Biochemist: The target is a DUF192 domain-containing protein from Pseudomonadaceae.

Target sequence: MSAPIRPVQVWRGDRLLVELQLFRAFSPWQRARGLLGRPSPGALQGHWLQPCNAVHSWFMGYAIDLLFLDASGRVIKRVVALQPWRMAACRHARSVIELAAGEARRLSIEEGDLCLSAP

Starting antibody Fv: VH: EVQLVESGGDLVKPGGSLKLSCAASGFTFSDYFMSWVRQTPDKRLEWVATISLVGSSTYYPDTVKGRFTISRDNAKNTLYLQMSSLKSEDTAMYYCTRDGEDESGLEITFAYWGQGTSVTVSS VL: NIMMTQSPSSLAVSAGEKVTMNCKSSQSLYDDGGVRKYLAWYQQKPGQSPKLLIYWESIRASGVPDRFTGSGSGTDFTLTISSVQTEDLAVYYCHQDVGADNETFGGGTKLEIK

In silico complex, binder last:
């Protein structure tokens, strides 16, 4: 049974920047496990961990980009290329989007951008 | 050397307004969440406001929500607190604080503190 | 709201004595299986600003002497000073930010030197 993959729109003001295809991870085990045992996400793909305000990269073999979102879905911290065996956290975040390393820069996603899940 | 210098504290009457400033130096200002923390005359500490790196998000406890506005000017390395509808309970020393991060990526809340600026709300 | 309760509210000891002060939270600060340990201790000497002492429950901030030790277990946290020095006269505050929208401090423990 495949996990739900949902479109997530990234906005800057009233301009749509990009649409991502994100796997929504709600379970504590999915959040604690992270991307362990999974390949790096592809272009425009990733995971949306909810609720979440801290991520580790323990036991991973590749770097990832992180977007920390507040309750409204606004990017409040961006971490570029979190290396294996590290952590990142943002105490005011309510969720985290995980992308392939370099993807946040390639797509020009910045702090202040708004991430909305389309129904 | 991280330096945070608050200013703008004053004696004001209840219902009045006041704007505090915090001049930051010794670090890349836009890389850090900034906060205001106050200390009341009975020496209790209370978090007042936090602002995100680019100012897109702000956070407040219920005690000040709707009356206080935190803002930042990253070009001037300055943090602000606009206070309105001031009450006697807002009498405190107001501190500017900066978060930090250690080598392992662990977030450090209120890692650096300024010297404070005093606000007195009294008839 | 996560309430933080510190005890004792004050104490007086002689230099060289061991001091333990406590901080209790109204709910666990170890969300997500203990990954987040957002419990900190701050020291405020007379006439000075608060200074970070310990973060993430037990990690000493840079320049903090190793006589200061933080420990805890979910809702109960302890700051220990193994051999108090005269310069340790201060108020000590615990702080939590797991509740993200309502960061709270304990009421403080005032340490006096006899």
């Amino acid at each position: 049974m495949s996990a739900p993959i949902r479109p997530v729109q990234v906005w800057r003001g009233d301009r749509l920047l990009v649409e991502l295809q994100l796997f929504r991870a709600f379970s504590p085990w999915q959040r604690a496990r992270g991307l362990l045992g999974r390949p790096s996400p592809g272009a425009l793909q990733g995971h949306w961990l909810q609720p979440c305000n801290a991520v580790h990269s323990w036991f991973m073999g590749y770097a990832i980009d992180l977007l920390f979102l507040d309750a409204s879905g606004r990017v409040i911290k961006r971490v570029v290329a979190l290396q294996p065996w590290r952590m990142a956290a943002c105490r005011h975040a309510r969720s985290v989007i995980e992308l392939a390393a370099g993807e946040a820069r390639r797509l020009s996603i910045e702090e202040g951008d708004l991430c909305l899940s389309a129904p | 050397e991280v330096q945070l210098v608050e200013s703008g504290g004053d004696l004001v009457k209840p219902g009045g307004s006041l704007k505090l400033s915090c001049a930051a130096s010794g670090f890349t200002f836009s890389d850090y969440f900034m906060s205001w923390v106050r200390q009341t005359p009975d020496k209790r500490l209370e978090w007042v406001a936090t602002i995100s790196l680019v100012g897109s998000s702000t956070y407040y406890p219920d005690t000040v929500k709707g009356r206080f506005t935190i803002s930042r000017d990253n070009a001037k390395n300055t943090l602000y607190l606009q206070m309105s509808s001031l009450k006697s309970e807002d009498t405190a020393m107001y501190y500017c604080t900066r978060d930090g991060e250690d080598e392992s990526g662990l977030e450090i809340t209120f890692a650096y503190w300024g010297q404070g600026t005093s606000v007195t709300v009294s008839s | 709201n996560i309430m933080m309760t510190q005890s004792p509210s004050s104490l007086a000891v002689s230099a060289g004595e061991k001091v333990t002060m406590n901080c209790k939270s109204s709910q666990s600060l170890y969300d997500d299986g203990g990954v987040r340990k957002y419990l900190a201790w701050y020291q405020q000497k007379p006439g000075q600003s608060p200074k970070l002492l310990i973060y993430w429950e037990s990690i000493r901030a840079s320049g903090v002497p190793d006589r200061f030790t933080g420990s805890g277990s979910g809702t109960d946290f302890t700051l220990t000073i193994s051999s108090v020095q005269t310069e340790d006269l201060a108020v000590y505050y615990c702080h939590q930010d797991v509740g993200a929208d309502n960061e709270t401090f304990g009421g403080g423990t005032k340490l006096e030197i006899k």

Structural biologist: Every structure and outcome here is a computed prediction, not a measurement.

Biochemist: Numbering each chain sequentially, the first step is VL Glu103→Thr, in CDR-L3. What happens?

Structural biologist: It ranks worse than the starting design, which remains our reference. The glutamate packs against target Arg91, forms a salt bridge with it and hydrogen-bonds to target His92. Threonine is shorter and neutral, so it probably gives up those interactions, though the variant has no reliable pose to show this.

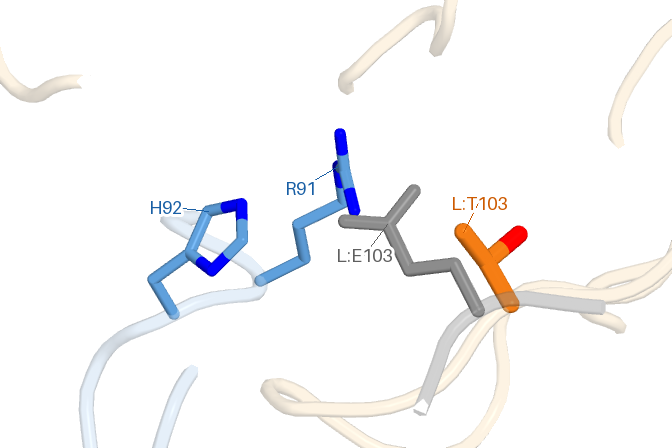
VL Glu103→Thr beside target Arg91 and His92, with the old side chain gray, the new one orange and target residues blue. In every panel, a dashed line is a polar contact in that particular model; some don't hold up in repeat predictions, and the text doesn't count them.

Biochemist: What about VH Glu107→Val, in CDR-H3?

Structural biologist: That is a large predicted loss. This glutamate lies against target Ala89, Cys90 and Arg91, pairing with the arginine's charge and hydrogen-bonding to its backbone. The variant's placement is uncertain, but a valine side chain can make neither polar interaction.

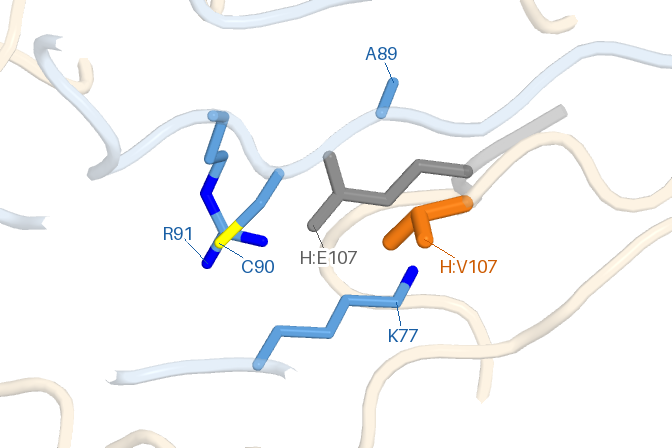
VH Glu107→Val laid onto the earlier design's pose, with target Lys77, Ala89, Cys90 and Arg91.

Biochemist: And VH Asp99→Thr, in the same loop?

Structural biologist: It is predicted to bind far worse than the reference. The aspartate also forms a salt bridge with target Arg91. No dependable complex emerges with threonine, so I can only infer that the neighbouring acids do not make up for the missing charge.

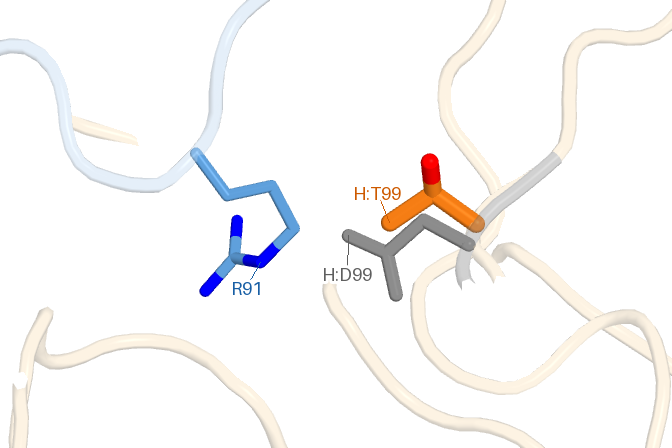
VH Asp99→Thr with target Arg91.

Biochemist: In CDR-H1, how does VH Phe33→Leu fare?

Structural biologist: The modelled interaction gets much weaker. The phenylalanine rests on target Ile76 and Cys90, a nonpolar patch. Leucine is hydrophobic too, but may cover it less well than a flat ring. Its own contacts are unresolved.

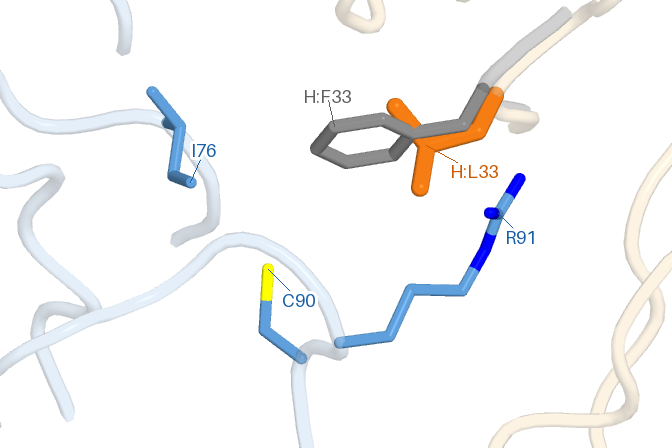
VH Phe33→Leu with target Ile76, Cys90 and Arg91.

Biochemist: And VH Phe33→Trp?

Structural biologist: That also ranks far worse, with no trustworthy pose. Tryptophan offers target Ile76 and Cys90 an aromatic face, but a bulkier one. Together, the two mutations suggest that the patch suits phenylalanine's particular size and shape.

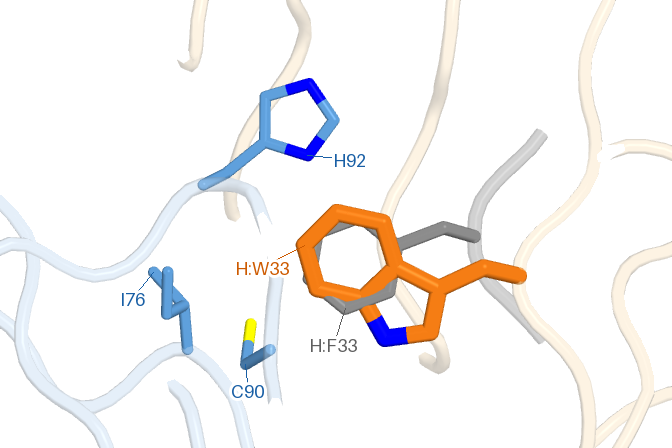
VH Phe33→Trp with target Ile76, Cys90 and His92.

Biochemist: What does VH Ser52→Phe do in CDR-H2?

Structural biologist: The predicted effect is strongly negative. The small serine already touches target Ile76, so there may be no room for a ring. That is an inference, since the variant cannot be placed with confidence.

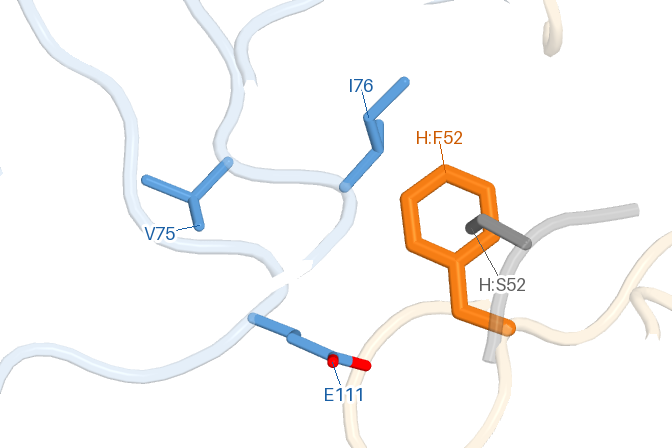
VH Ser52→Phe with target Val75, Ile76 and Glu111.

Biochemist: Further along that loop, what about VH Ser57→Arg?

Structural biologist: It brings a large predicted loss, so the starting design is still the reference. The serine hydrogen-bonds to target Asp70. Arginine could in principle pair with that acid, but no clear binding arrangement appears. Its length, or the charge of nearby target Arg74, may interfere.

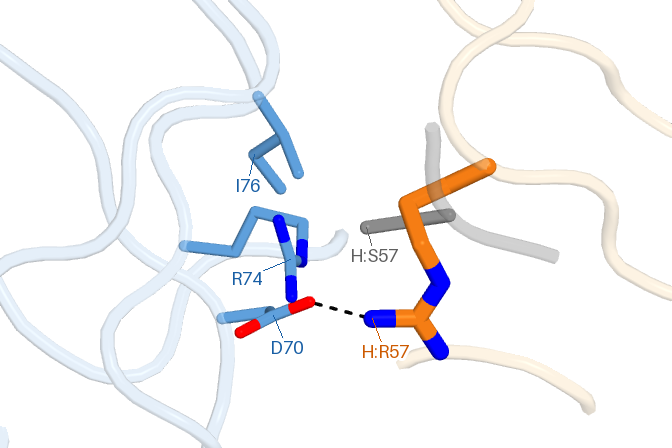
VH Ser57→Arg with target Asp70, Arg74 and Ile76.

Biochemist: How does VL Asn102→Leu, in CDR-L3, compare?

Structural biologist: It ranks better and becomes the reference. Neither residue keeps a steady contact with the target. Elsewhere, VL Val35 now packs against target Asn53, the VL Arg36 backbone hydrogen-bonds to that same residue, and VL Tyr38 meets target Ala89. The leucine may act indirectly, by changing how the VL loops settle.

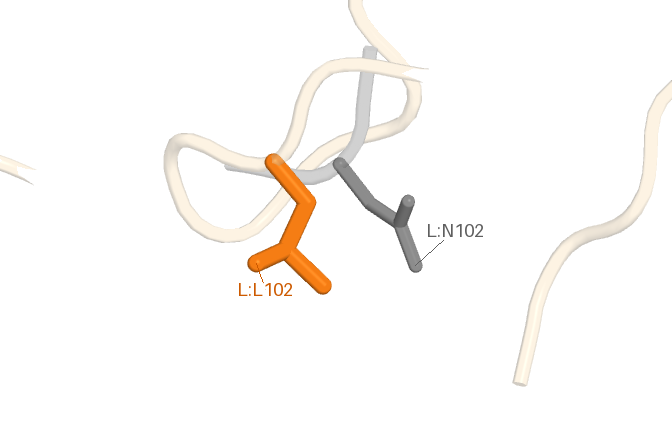
VL Asn102→Leu, with no target residue close enough to be drawn.

Biochemist: With that leucine carried forward, what does VH Thr109→Asp do in CDR-H3?

Structural biologist: The design is predicted to bind far worse. Threonine packs against target Arg91, while the aspartate variant has no reliable pose. Several binder acids already surround that arginine, so another might repel them or be costly to bury.

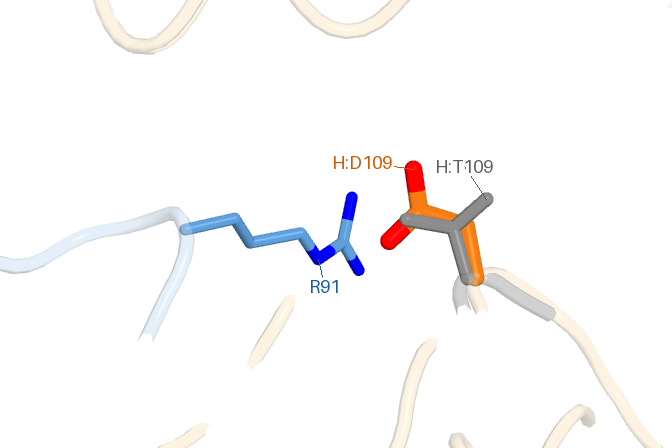
VH Thr109→Asp with target Arg91.

Biochemist: Back in CDR-L3, what about VL Glu103→Asp?

Structural biologist: The predicted effect is negative, so glutamate stays. Aspartate keeps the salt bridge to target Arg91 but loses the packing against it and the hydrogen bond to target His92. VL Asp97 gains a salt bridge to target Arg91, and the VL Ala100 backbone a hydrogen bond to target His92. However, VL Tyr38 leaves target Ala89, and VL Asp101 loses its salt bridge to target Arg94. With threonine also ranking worse, reach seems to matter here, and charge alone is not enough.

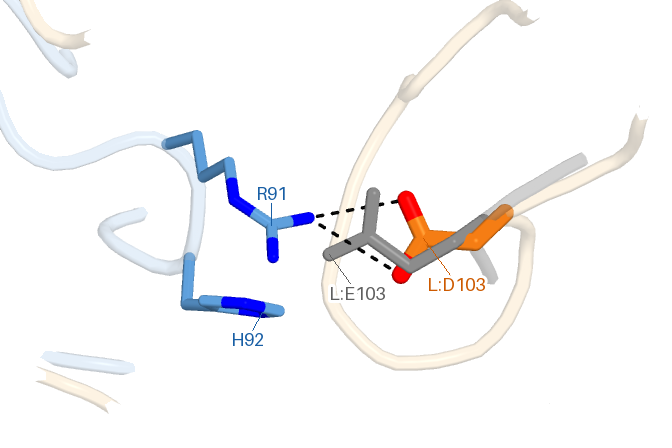
VL Glu103→Asp with target Arg91 and His92.

Biochemist: And the same exchange in CDR-H3, VH Glu107→Asp?

Structural biologist: This step is a predicted gain and sets a new reference. Aspartate still lies against target Ala89 and Cys90 and hydrogen-bonds to the target Arg91 backbone, but no longer packs against that arginine or forms a salt bridge with it. Packing also disappears between VL Tyr38 and target Ala89, and between VL Glu103 and target Arg91. Given the valine result, the backbone hydrogen bond may be what this position needs, though the contacts do not explain why the shorter acid wins.

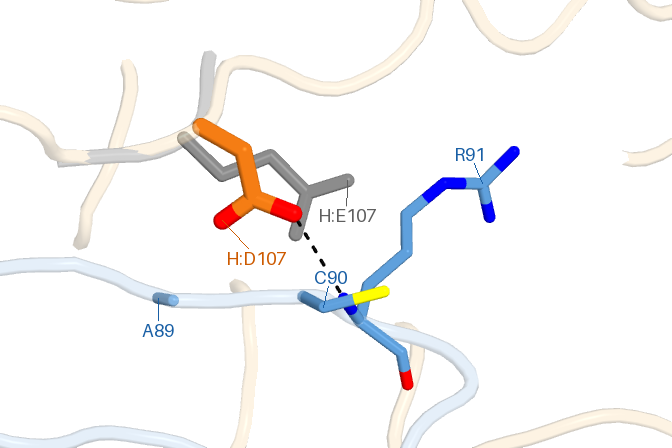
VH Glu107→Asp with target Ala89, Cys90 and Arg91.

Biochemist: From there, how does VH Tyr59→Arg fare in CDR-H2?

Structural biologist: The modelled interaction gets stronger, and the mutation is kept. Tyrosine hydrogen-bonds to target Asp70 and rests against target His92. Arginine instead hydrogen-bonds to that histidine, as VH Asp99 now does too, while VL Val35 loses contact with target Arg94. The new arginine sits near the like charges of target Arg91 and Arg94, but the added hydrogen bonds may outweigh the repulsion.

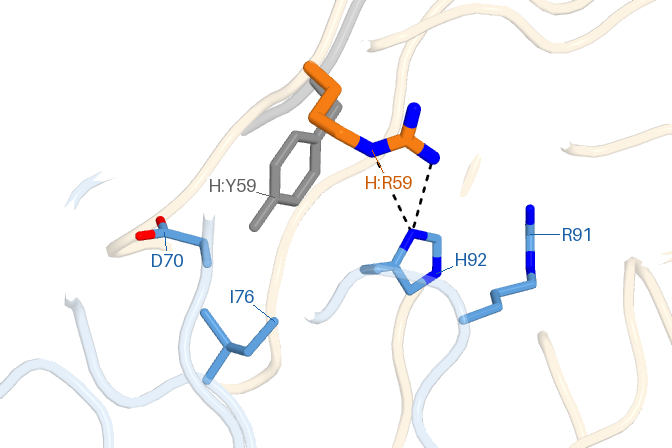
VH Tyr59→Arg with target Asp70, Ile76, Arg91 and His92.

Biochemist: What about VH Leu53→Pro, in the same loop?

Structural biologist: It is predicted to bind better and takes over as the reference. Leucine packs against target Glu111, whereas proline only grazes that residue and target Ile76. These contacts do not account for the gain. Proline restricts the backbone, which might favor the loop's bound shape.

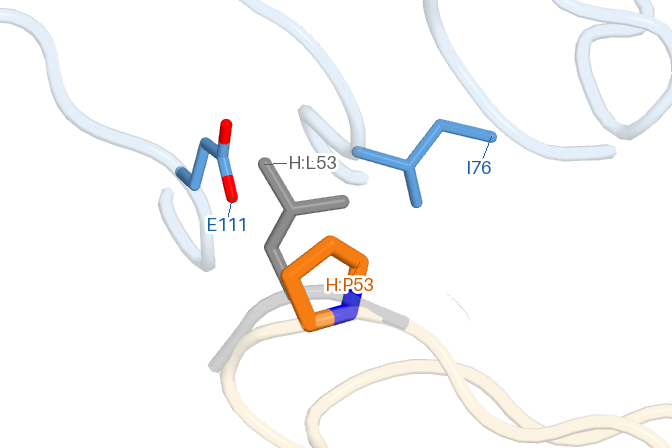
VH Leu53→Pro with target Ile76 and Glu111.

Biochemist: And VL Gly34→Asn, in CDR-L1?

Structural biologist: The predicted effect is about neutral, so glycine stays. Both residues make backbone-to-backbone hydrogen bonds with target Asn53 and Ala54. Asparagine adds packing against target Arg31 and Cys52 and hydrogen bonds to the backbones of target Ala32 and Ala54, while the VL Asp32 backbone loses its bond to target Arg31. That loss, or the cost of burying an amide, may cancel the additions.

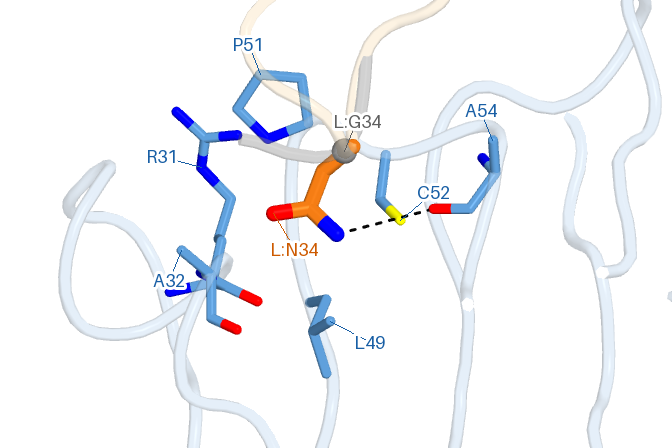
VL Gly34→Asn with target Arg31, Ala32, Leu49, Pro51, Cys52 and Ala54.

Biochemist: Which design is best overall?

Structural biologist: The one carrying VL Asn102→Leu, VH Glu107→Asp, VH Tyr59→Arg and VH Leu53→Pro. It ranks far better than the start, and its interface is confidently predicted.

Final design: VH: EVQLVESGGDLVKPGGSLKLSCAASGFTFSDYFMSWVRQTPDKRLEWVATISPVGSSTRYPDTVKGRFTISRDNAKNTLYLQMSSLKSEDTAMYYCTRDGEDESGLDITFAYWGQGTSVTVSS VL: NIMMTQSPSSLAVSAGEKVTMNCKSSQSLYDDGGVRKYLAWYQQKPGQSPKLLIYWESIRASGVPDRFTGSGSGTDFTLTISSVQTEDLAVYYCHQDVGADLETFGGGTKLEIK

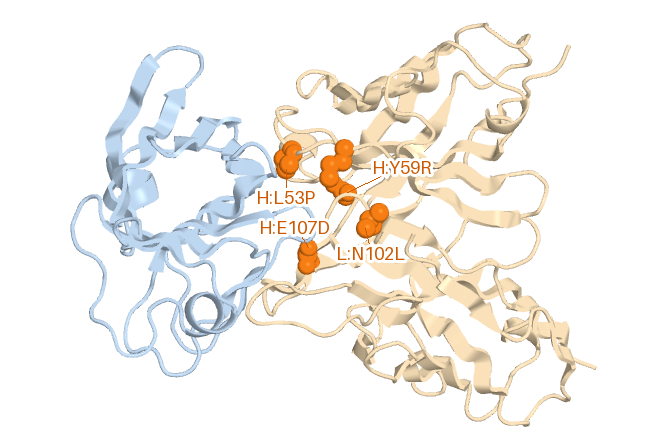
The whole final complex, with the target pale blue, the binder pale orange and the side chains that differ from the start as orange spheres.

Biochemist: So what does this target want from a binder?

Structural biologist: The predictions favor well-placed acids around target Arg91: salt bridges from VH Asp99, VL Asp97 and the longer VL Glu103, plus a hydrogen bond to its backbone from VH Asp107. They favor the ring of VH Phe33 over target Ile76 and Cys90, the small VH Ser52 and Ser57 beside target Ile76 and Asp70, and VH Arg59 as a hydrogen-bond partner for target His92. VL Leu102 and VH Pro53 are preferred despite little or no direct contact.

They argue against neutralizing the acids at VH 99, VH 107 or VL 103, shortening VL Glu103, adding another acid at VH 109, resizing VH Phe33, or putting bulky side chains in place of those two serines. Extra contacts alone do not guarantee a predicted gain.